# Design review: a minibinder for a rhodanese domain-containing protein

The surface this binder covers on its target, a rhodanese domain-containing protein, consists mostly of loops, with a hydrophobic strand residue among them and charged helical residues to the sides. The binder has 63 residues and three helices. All structures and effects described here come from a computational model and remain untested predictions.

Target sequence: MNTHRSSTPEPARSIAEVLAESRRGIDRIAPADLPALQKDGAHVIDIRAAVTRDVEGHIPGAVVVDRLVLEWRLDPTGPDRMADAPEIGDLVVVVCNEGFASSLAARDLRQLGLTATDLDGGFRAWASAGLPTEPEPTRLVA

Starting binder: MRLTEPERILEGVRRHARRMLRRGRPLSPEIRVAIRELEAAKARGEEGVFPYFLKAWTALRRA

Modelled complex:
């Protein structure tokens, strides 16, 4: 029992604590494991900004969805859902630059009922591992 | 009605299993064990059931 605890809500958390909580009980995907999962039908969703993607490249087969609209494009029940969006029960792997924002985005997608995780280390870890990249996205969702 | 996260995850795995059965493909012992482990983890109230999902999903997709 927390005898020092006031009756007020839990205090604000740092971004590091929020990230750790978003990852609790979640298997993040290592770059080396992603190709097999993608072949098995995992949806790879790239949320990086265009300025970064244009310079650094793209994961083949990944679908680019702007972070600002991500939840609307993937909401299984929503009217703004993208064509061929992930279904409930599909594996979704979110990709950002270095694997921080994607953990939070994946958490937000799980609140919509999706089974979402993220790429550990982001696109930069993928590229550093020598995995294939392409100059253009396979698919860009407006 | 909103399901909890473990309930959503379990329903997702069951959906894939039902799809497999409708296509005339039996569930392997590996898949059945993985689904039972996910069910048990949910019943125990485990905080994170995602590893159980990933194991089951991988087995289902490769079958």
């Amino acid at each position: 029992m927390n005898t020092h605890r006031s009756s007020t809500p839990e205090p604000a958390r740092s971004i590091a604590e929020v990230l750790a909580e978003s990852r609790r009980g979640i298997d993040r995907i290592a770059p080396a494991d992603l190709p097999a999962l993608q072949k098995d039908g995992a949806h790879v969703i790239d949320i990086r900004a265009a300025v970064t993607r244009d310079v650094e490249g793209h994961i083949p087969g990944a679908v680019v969805v702007d972070r600002l609209v991500l939840e609307w494009r993937l909401d299984p029940t929503g009217p703004d859902r993208m064509a061929d969006a992930p279904e409930i029960g599909d594996l979704v792997v979110v990709v950002c630059n270095e694997g921080f924002a994607s953990s939070l985005a994946a958490r937000d997608l799980r609140q919509l009922g999706l089974t979402a995780t993220d790429l550990d280390g982001g696109f930069r870890a993928w590229a550093s591992a020598g995995l294939p990249t392409e100059p253009e996205p396979t698919r860009l969702v407006a | 009605m909103r399901l909890t996260e473990p309930e959503r995850i379990l329903e997702g795995v069951r959906r894939h299993a039902r799809r497999m059965l409708r296509r005339g493909r039996p569930l392997s012992p590996e898949i059945r064990v993985a689904i039972r482990e996910l069910e048990a983890a949910k019943a125990r109230g485990e905080e994170g059931v995602f590893p159980y999902f990933l194991k089951a999903w991988t087995a289902l997709r490769r079958a």

Binder helix 3 lays Phe50, Phe53 and Trp57 around target Leu91 and ends with two arginines at target Asp40. Helix 1 hydrogen-bonds to the target backbone at Ile88, Gly89 and Arg110. Each mutant is made from and compared with the baseline, the best design so far, which is initially the starting binder.

## The target's Ile88 loop and helical edges

The first mutant is R15L+R62P. Binder Arg15 hydrogen-bonds to the backbone of target Ile88, and binder Arg62 forms a salt bridge with target Asp40. The pair is expected to reduce affinity greatly, and the model cannot place the mutant reliably. Neither new side chain can make those polar interactions, and proline may also disturb the end of helix 3.

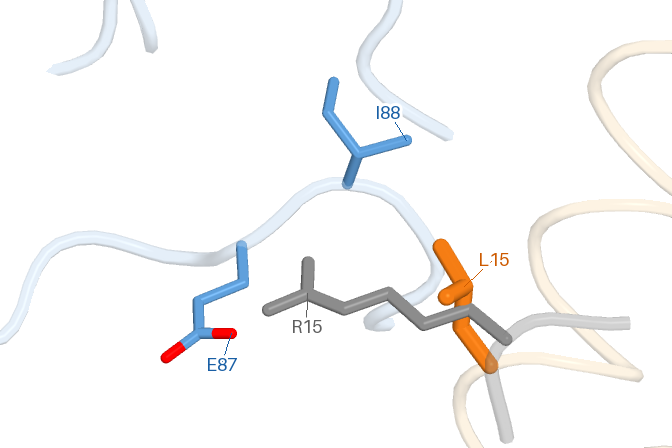
R15L beside target Glu87 and Ile88, with the old side chain gray, the new one orange and target residues blue. Only one of the repeated predictions is pictured each time, with dashes for its possible hydrogen bonds; a bond that most other predictions lack is treated as absent in the text.

L54F+R61V alters helix 3, where Leu54 rests against target Asp27 and Arg61 lies along target Asp40, hydrogen-bonding to its backbone. Reduced affinity is expected, with no dependable binding geometry. Phenylalanine may be too bulky beside Asp27, and valine cannot donate the side-chain hydrogen bond, but their effects cannot be separated.

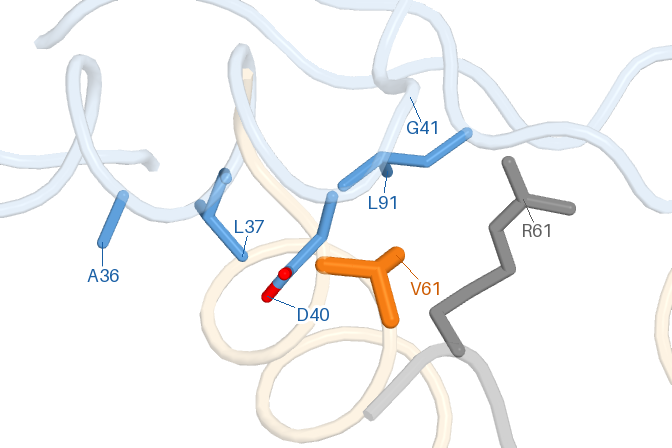
R61V, laid onto the baseline's pose, near target Leu37, Asp40 and Gly41.

R15A+V49H changes the arginine bonded to target Ile88 along with binder Val49, a helix 3 residue with no steady target contact. This mutant is expected to reduce affinity sharply, and its position on the target is uncertain. Alanine cannot reach the loop, while histidine might upset the binder's own packing.

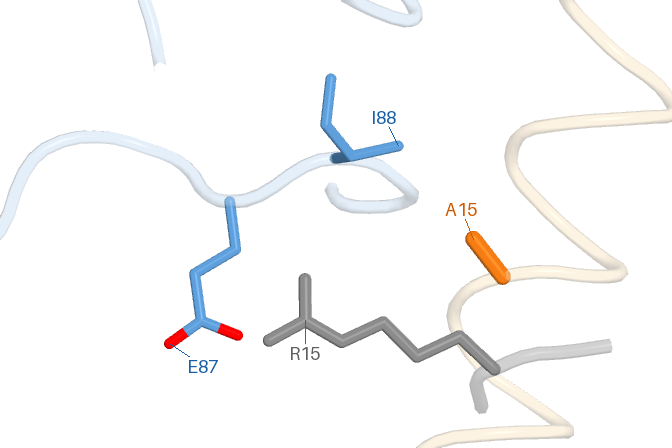
R15A with target Glu87 and Ile88.

In R8Y+R15Y, two helix 1 arginines become tyrosines. Arg8 hydrogen-bonds to the backbone of target Arg110 and leans on Gly113, while Arg15 holds the target's Ile88 backbone. The expected result is reduced affinity. No trustworthy complex emerges to explain it, though rigid rings may suit these backbone sites less well than flexible chains.

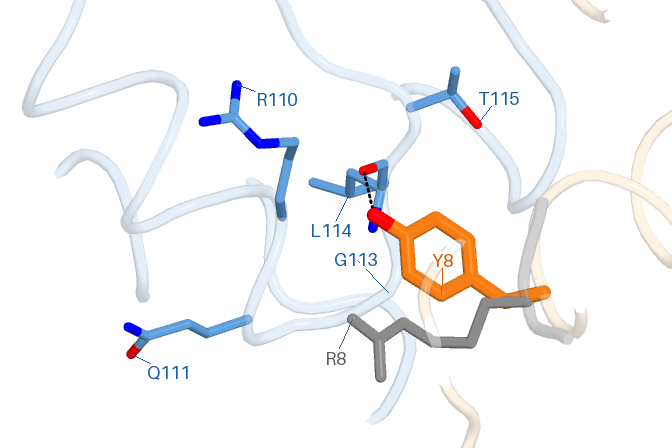
R8Y near target Arg110, Gly113 and Thr115.

R8S+T58L shortens the binder side chain at target Arg110 and Gly113 and replaces Thr58, which grazes target Leu37 and Asp40 from helix 3. A large reduction in affinity is expected. The new contacts are unresolved; leucine may be a poor neighbor for the charged Asp40, but neither replacement is tested alone.

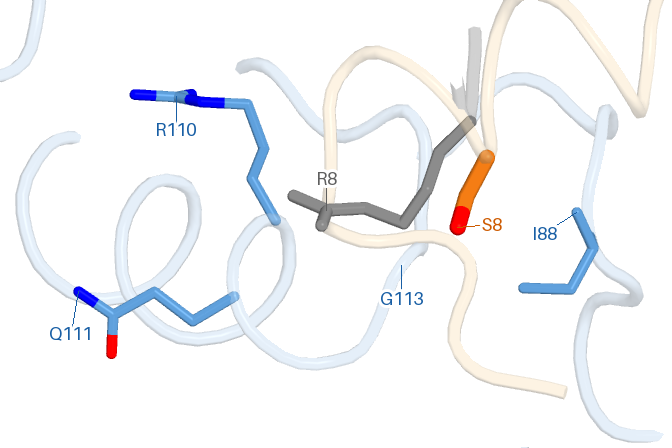
R8S, superimposed on the baseline's pose, with target Ile88, Arg110 and Gly113.

R8T+W57Y pairs another replacement of that arginine with one at binder Trp57, whose ring covers target Asp40, Gly41, Ala42 and Leu91. Together they are expected to reduce affinity severely, leaving no well-defined complex. Tyrosine plausibly covers less of this broad patch than tryptophan, although threonine may contribute too. The starting binder remains the baseline.

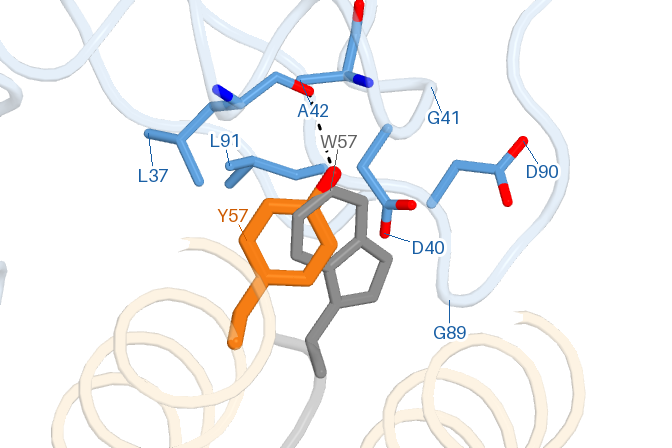
W57Y against target Asp40, Gly41, Ala42 and Leu91.

## The target's Arg24–Asp27 loop and Leu91 patch

G48N adds a side chain in the binder loop before helix 3, where Gly48 only brushes target Gly25. This single replacement is expected to enhance affinity greatly. Asn48 fits against target Gly25 and Ile26 and hydrogen-bonds to Asp27, so a small amide probably helps by filling unused space and offering the aspartate a donor.

Elsewhere, binder Glu5, Arg15 and Arg19 gain packing against target Arg110, Ile88 and Glu87, respectively. Binder Arg15 loses its backbone hydrogen bond, while Arg8 and Phe50 ease away from target Gly113 and Thr115. G48N is carried into the baseline.

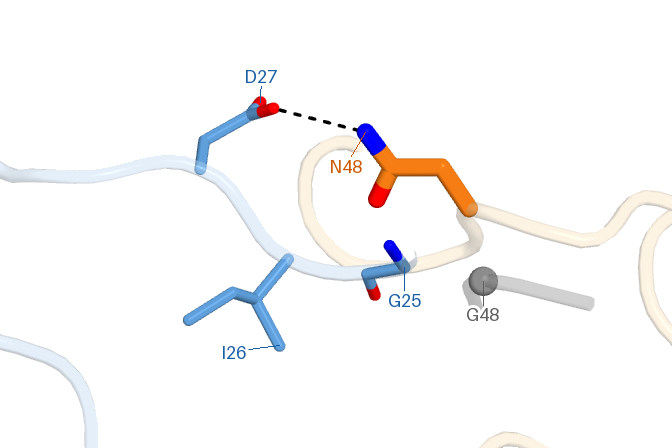
G48N beside target Gly25, Ile26 and Asp27.

F53M replaces the helix 3 ring that sits on target Leu91 and Thr115. On its own it is expected to reduce affinity substantially, and the model finds no convincing placement. Since methionine is also hydrophobic, the site seems to need the shape and rigidity of the ring.

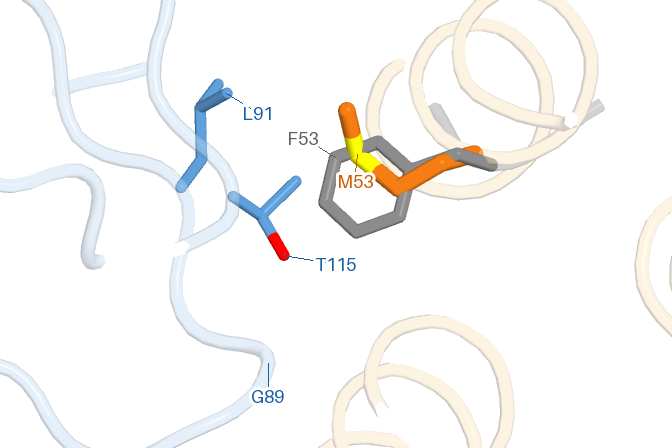
F53M with target Gly89, Leu91 and Thr115.

R15I+F53M combines that replacement with one at binder Arg15, now resting against target Ile88. Again, a large reduction in affinity is expected, without a reliable structure. Any hydrophobic contact isoleucine might offer Ile88 apparently cannot make up for the missing ring.

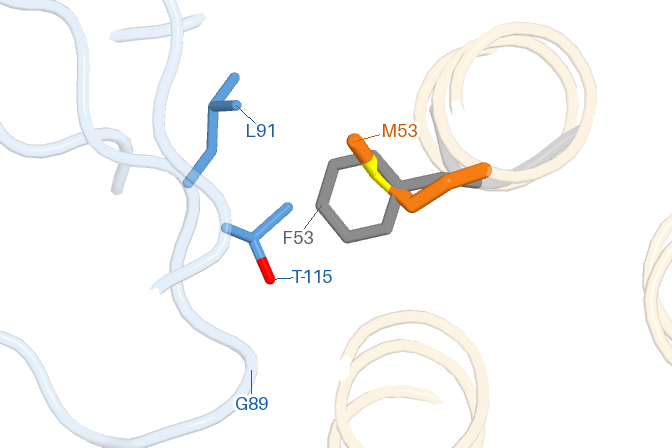
The F53M replacement of R15I+F53M, near target Gly89, Leu91 and Thr115.

R19I+F50A involves both contact helices. Binder Arg19 forms salt bridges with target Glu87 and Asp90 and bonds to the Ile88 backbone; binder Phe50 contacts target Ile26, Asp27, Leu91 and Thr117. The mutant is expected to reduce affinity heavily and cannot be positioned with confidence. Lost charge pairing and an emptied hydrophobic site are both plausible causes.

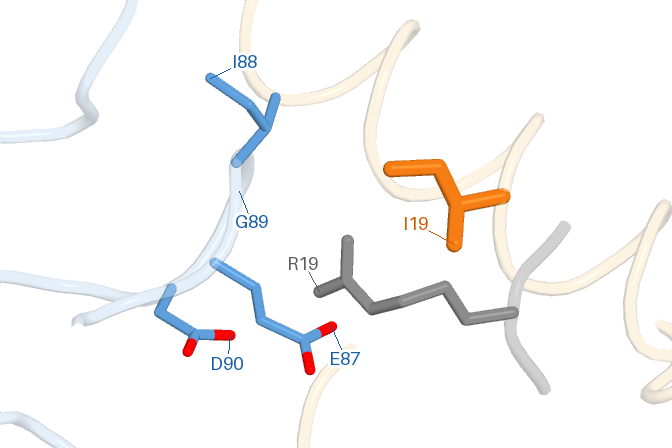
R19I beside target Glu87, Ile88, Gly89 and Asp90.

E47V+R62E changes two salt-bridging residues: binder loop residue Glu47, paired with target Arg24, and binder Arg62, paired with target Asp40. Affinity is expected to be much reduced. Val47 merely skims target Arg24 and Gly25, and Glu62 makes no lasting contact. Losing the bridges probably accounts for this, perhaps compounded by repulsion between the new glutamate and Asp40.

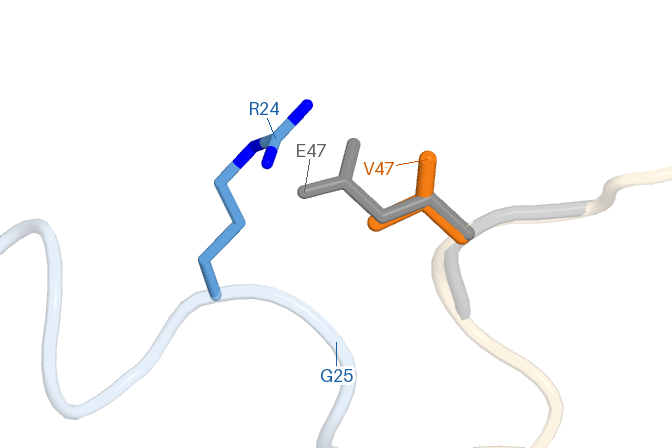
E47V near target Arg24 and Gly25.

R19V+F50I puts branched aliphatic residues in place of the binder arginine at target Glu87 and Asp90 and the ring between target Ile26 and Leu91. These are expected to reduce affinity markedly, and the binding geometry is unclear. Valine cannot pair with the acids, and isoleucine may fill the ring's space poorly.

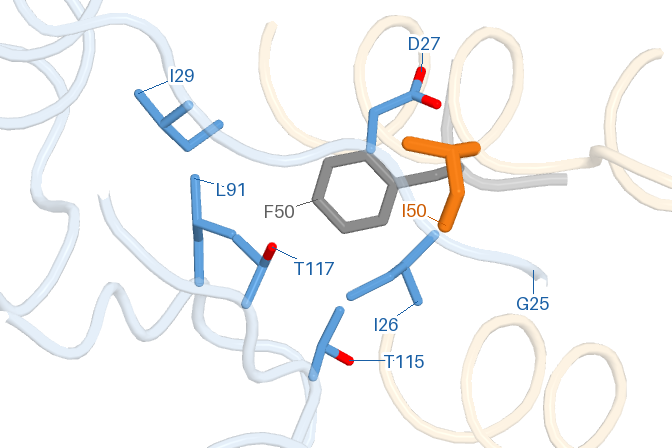
F50I, overlaid on the baseline's pose, among target Ile26, Asp27, Leu91 and Thr117.

F50H changes only that ring, which also meets target Asp27 and Thr117. A steep reduction in affinity is expected, with no credible arrangement of the complex. Histidine is aromatic but smaller and more polar, suggesting that this site favors a large nonpolar ring. The alanine and isoleucine mutants fit that reading.

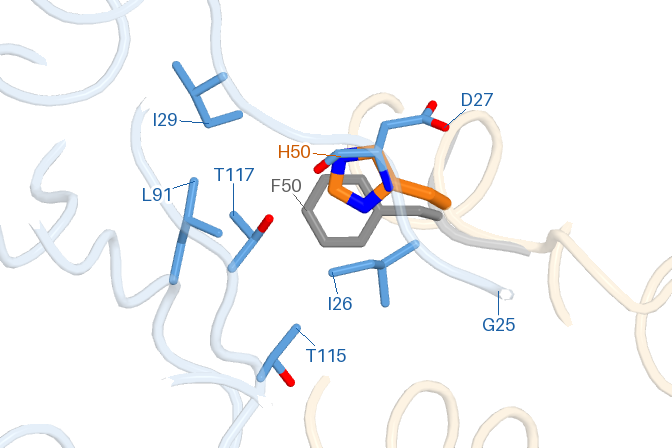
F50H, laid onto the baseline's pose, among target Ile26, Ile29, Leu91 and Thr115.

## Binder helix 1 and the rim of the interface

G12H+H16Q alters two helix 1 residues with only glancing contacts, Gly12 at target Ile88 and Gly89, and His16 at Gly89. The combination is expected to reduce affinity strongly. His12 now presses against both target residues, and Gln16 grazes Ile88. Binder Arg8 regains target Gly113, but binder Glu5, Arg15 and Arg19 lose their packing. Added bulk at position 12 may shift the helix, although the glutamine's share is unknown.

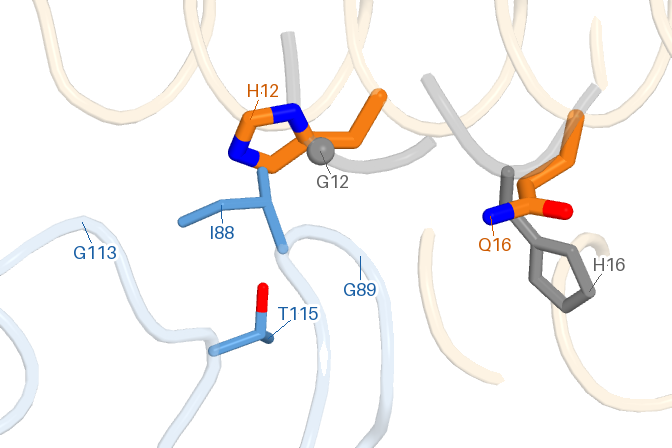
G12H+H16Q with target Ile88, Gly89, Gly113 and Thr115.

I9M+V33R replaces Ile9 on helix 1, which just reaches target Thr115, and Val33 on helix 2, which has no steady target contact. This mutant is expected to enhance affinity. Met9 settles against target Ile26 and Thr115, while Arg33 stays off the interface. Binder His16 gains packing and a backbone hydrogen bond at target Gly89, whereas binder Arg19 gives up its packing with target Glu87, bond to Ile88 and bridge to Asp90. Methionine's longer reach is a likely explanation, but an indirect effect of Arg33 is possible. Both replacements join the baseline.

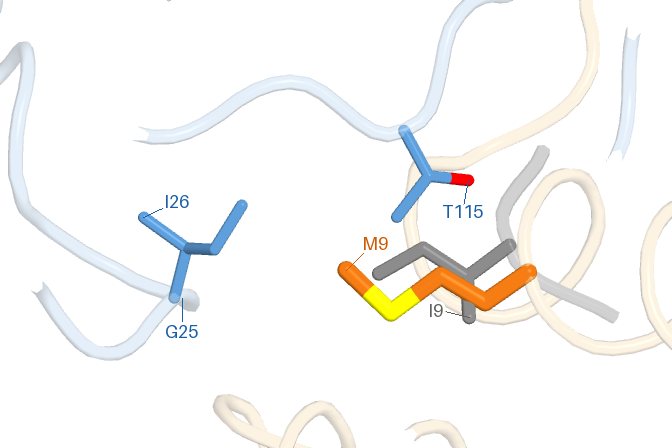
I9M near target Gly25, Ile26 and Thr115.

R61H exchanges the helix 3 arginine that lies along target Asp40 and bonds to its backbone. The replacement is expected to reduce affinity. His61 makes only light contact with target Asp40 and Asp90, and binder His16 loses its hold on target Gly89. Histidine is probably too short to keep the backbone bond, consistent with the earlier mutant carrying valine here.

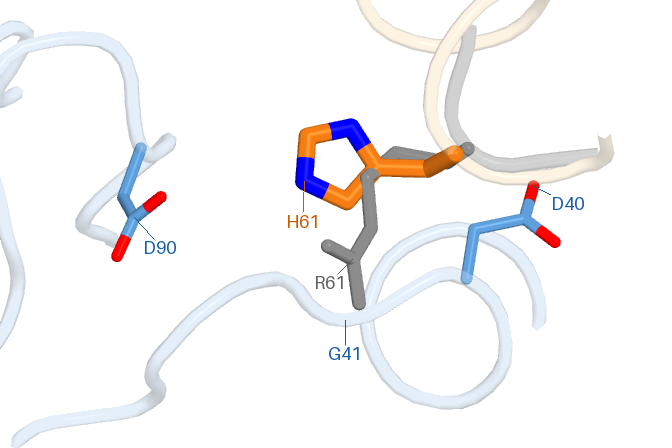
R61H beside target Asp40, Gly41 and Asp90.

R8A+K42V trims binder Arg8, which bonds to the target's Arg110 backbone and touches Gly113, and replaces Lys42, a helix 2 residue without steady target contact. Enhanced affinity is expected, and both replacements are kept. Ala8 scarcely meets Gly113, and Val42 makes no lasting contact, so the contacts do not explain the gain. Alanine may stabilize helix 1 or relieve repulsion near target Arg110. The result suggests that the earlier position 8 mutants suffer from their particular side chains or partner replacements more than from losing arginine.

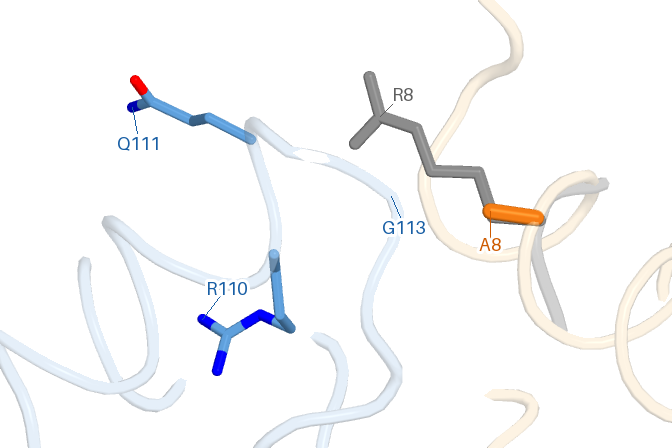
R8A with target Arg110, Gln111 and Gly113.

## The interface as a whole

The best design overall carries R8A+I9M+V33R+K42V+G48N, which together are expected to enhance affinity greatly over the start. Its interface is modelled with confidence.

Final binder: MRLTEPEAMLEGVRRHARRMLRRGRPLSPEIRRAIRELEAAVARGEENVFPYFLKAWTALRRA

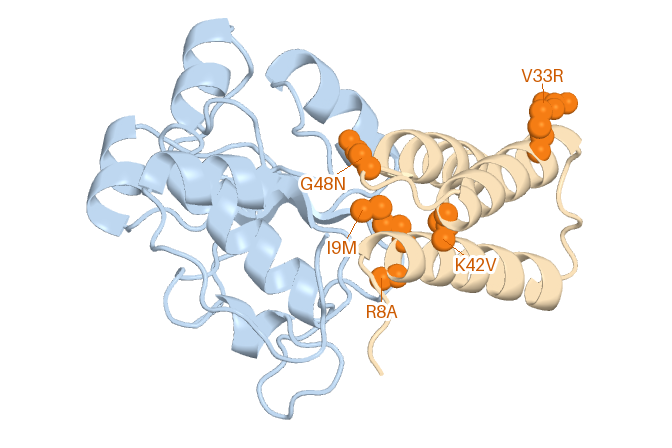
The final complex, with the target pale blue, the binder pale orange and side chains that differ from the start as orange spheres.

The predictions favor an aromatic face on helix 3 around target Leu91. Phenylalanine at binder positions 50 and 53 has the clearest support, since histidine at the first or methionine at the second is enough for a large predicted loss of affinity. Trp57 extends this face toward target Gly41 and Ala42, though its evidence comes from a double mutant.

Beside that core, the model prefers a small hydrogen-bonding side chain, asparagine, at binder position 48 facing target Asp27. A flexible hydrophobic residue at position 9 appears to suit target Ile26 and Thr115. At the rim, it favors arginines at binder positions 61 and 62 for target Asp40, and the final complex pairs binder Glu5 with target Arg110. Binder Arg15, Arg19 and Glu47 are reasonable to retain, although none is changed in isolation, while position 8 can be alanine.

The predictions argue against shrinking the aromatic residues or shortening Arg61. With less certainty, they also disfavor bulk at binder position 12 and an acid or proline at position 62, next to target Asp40.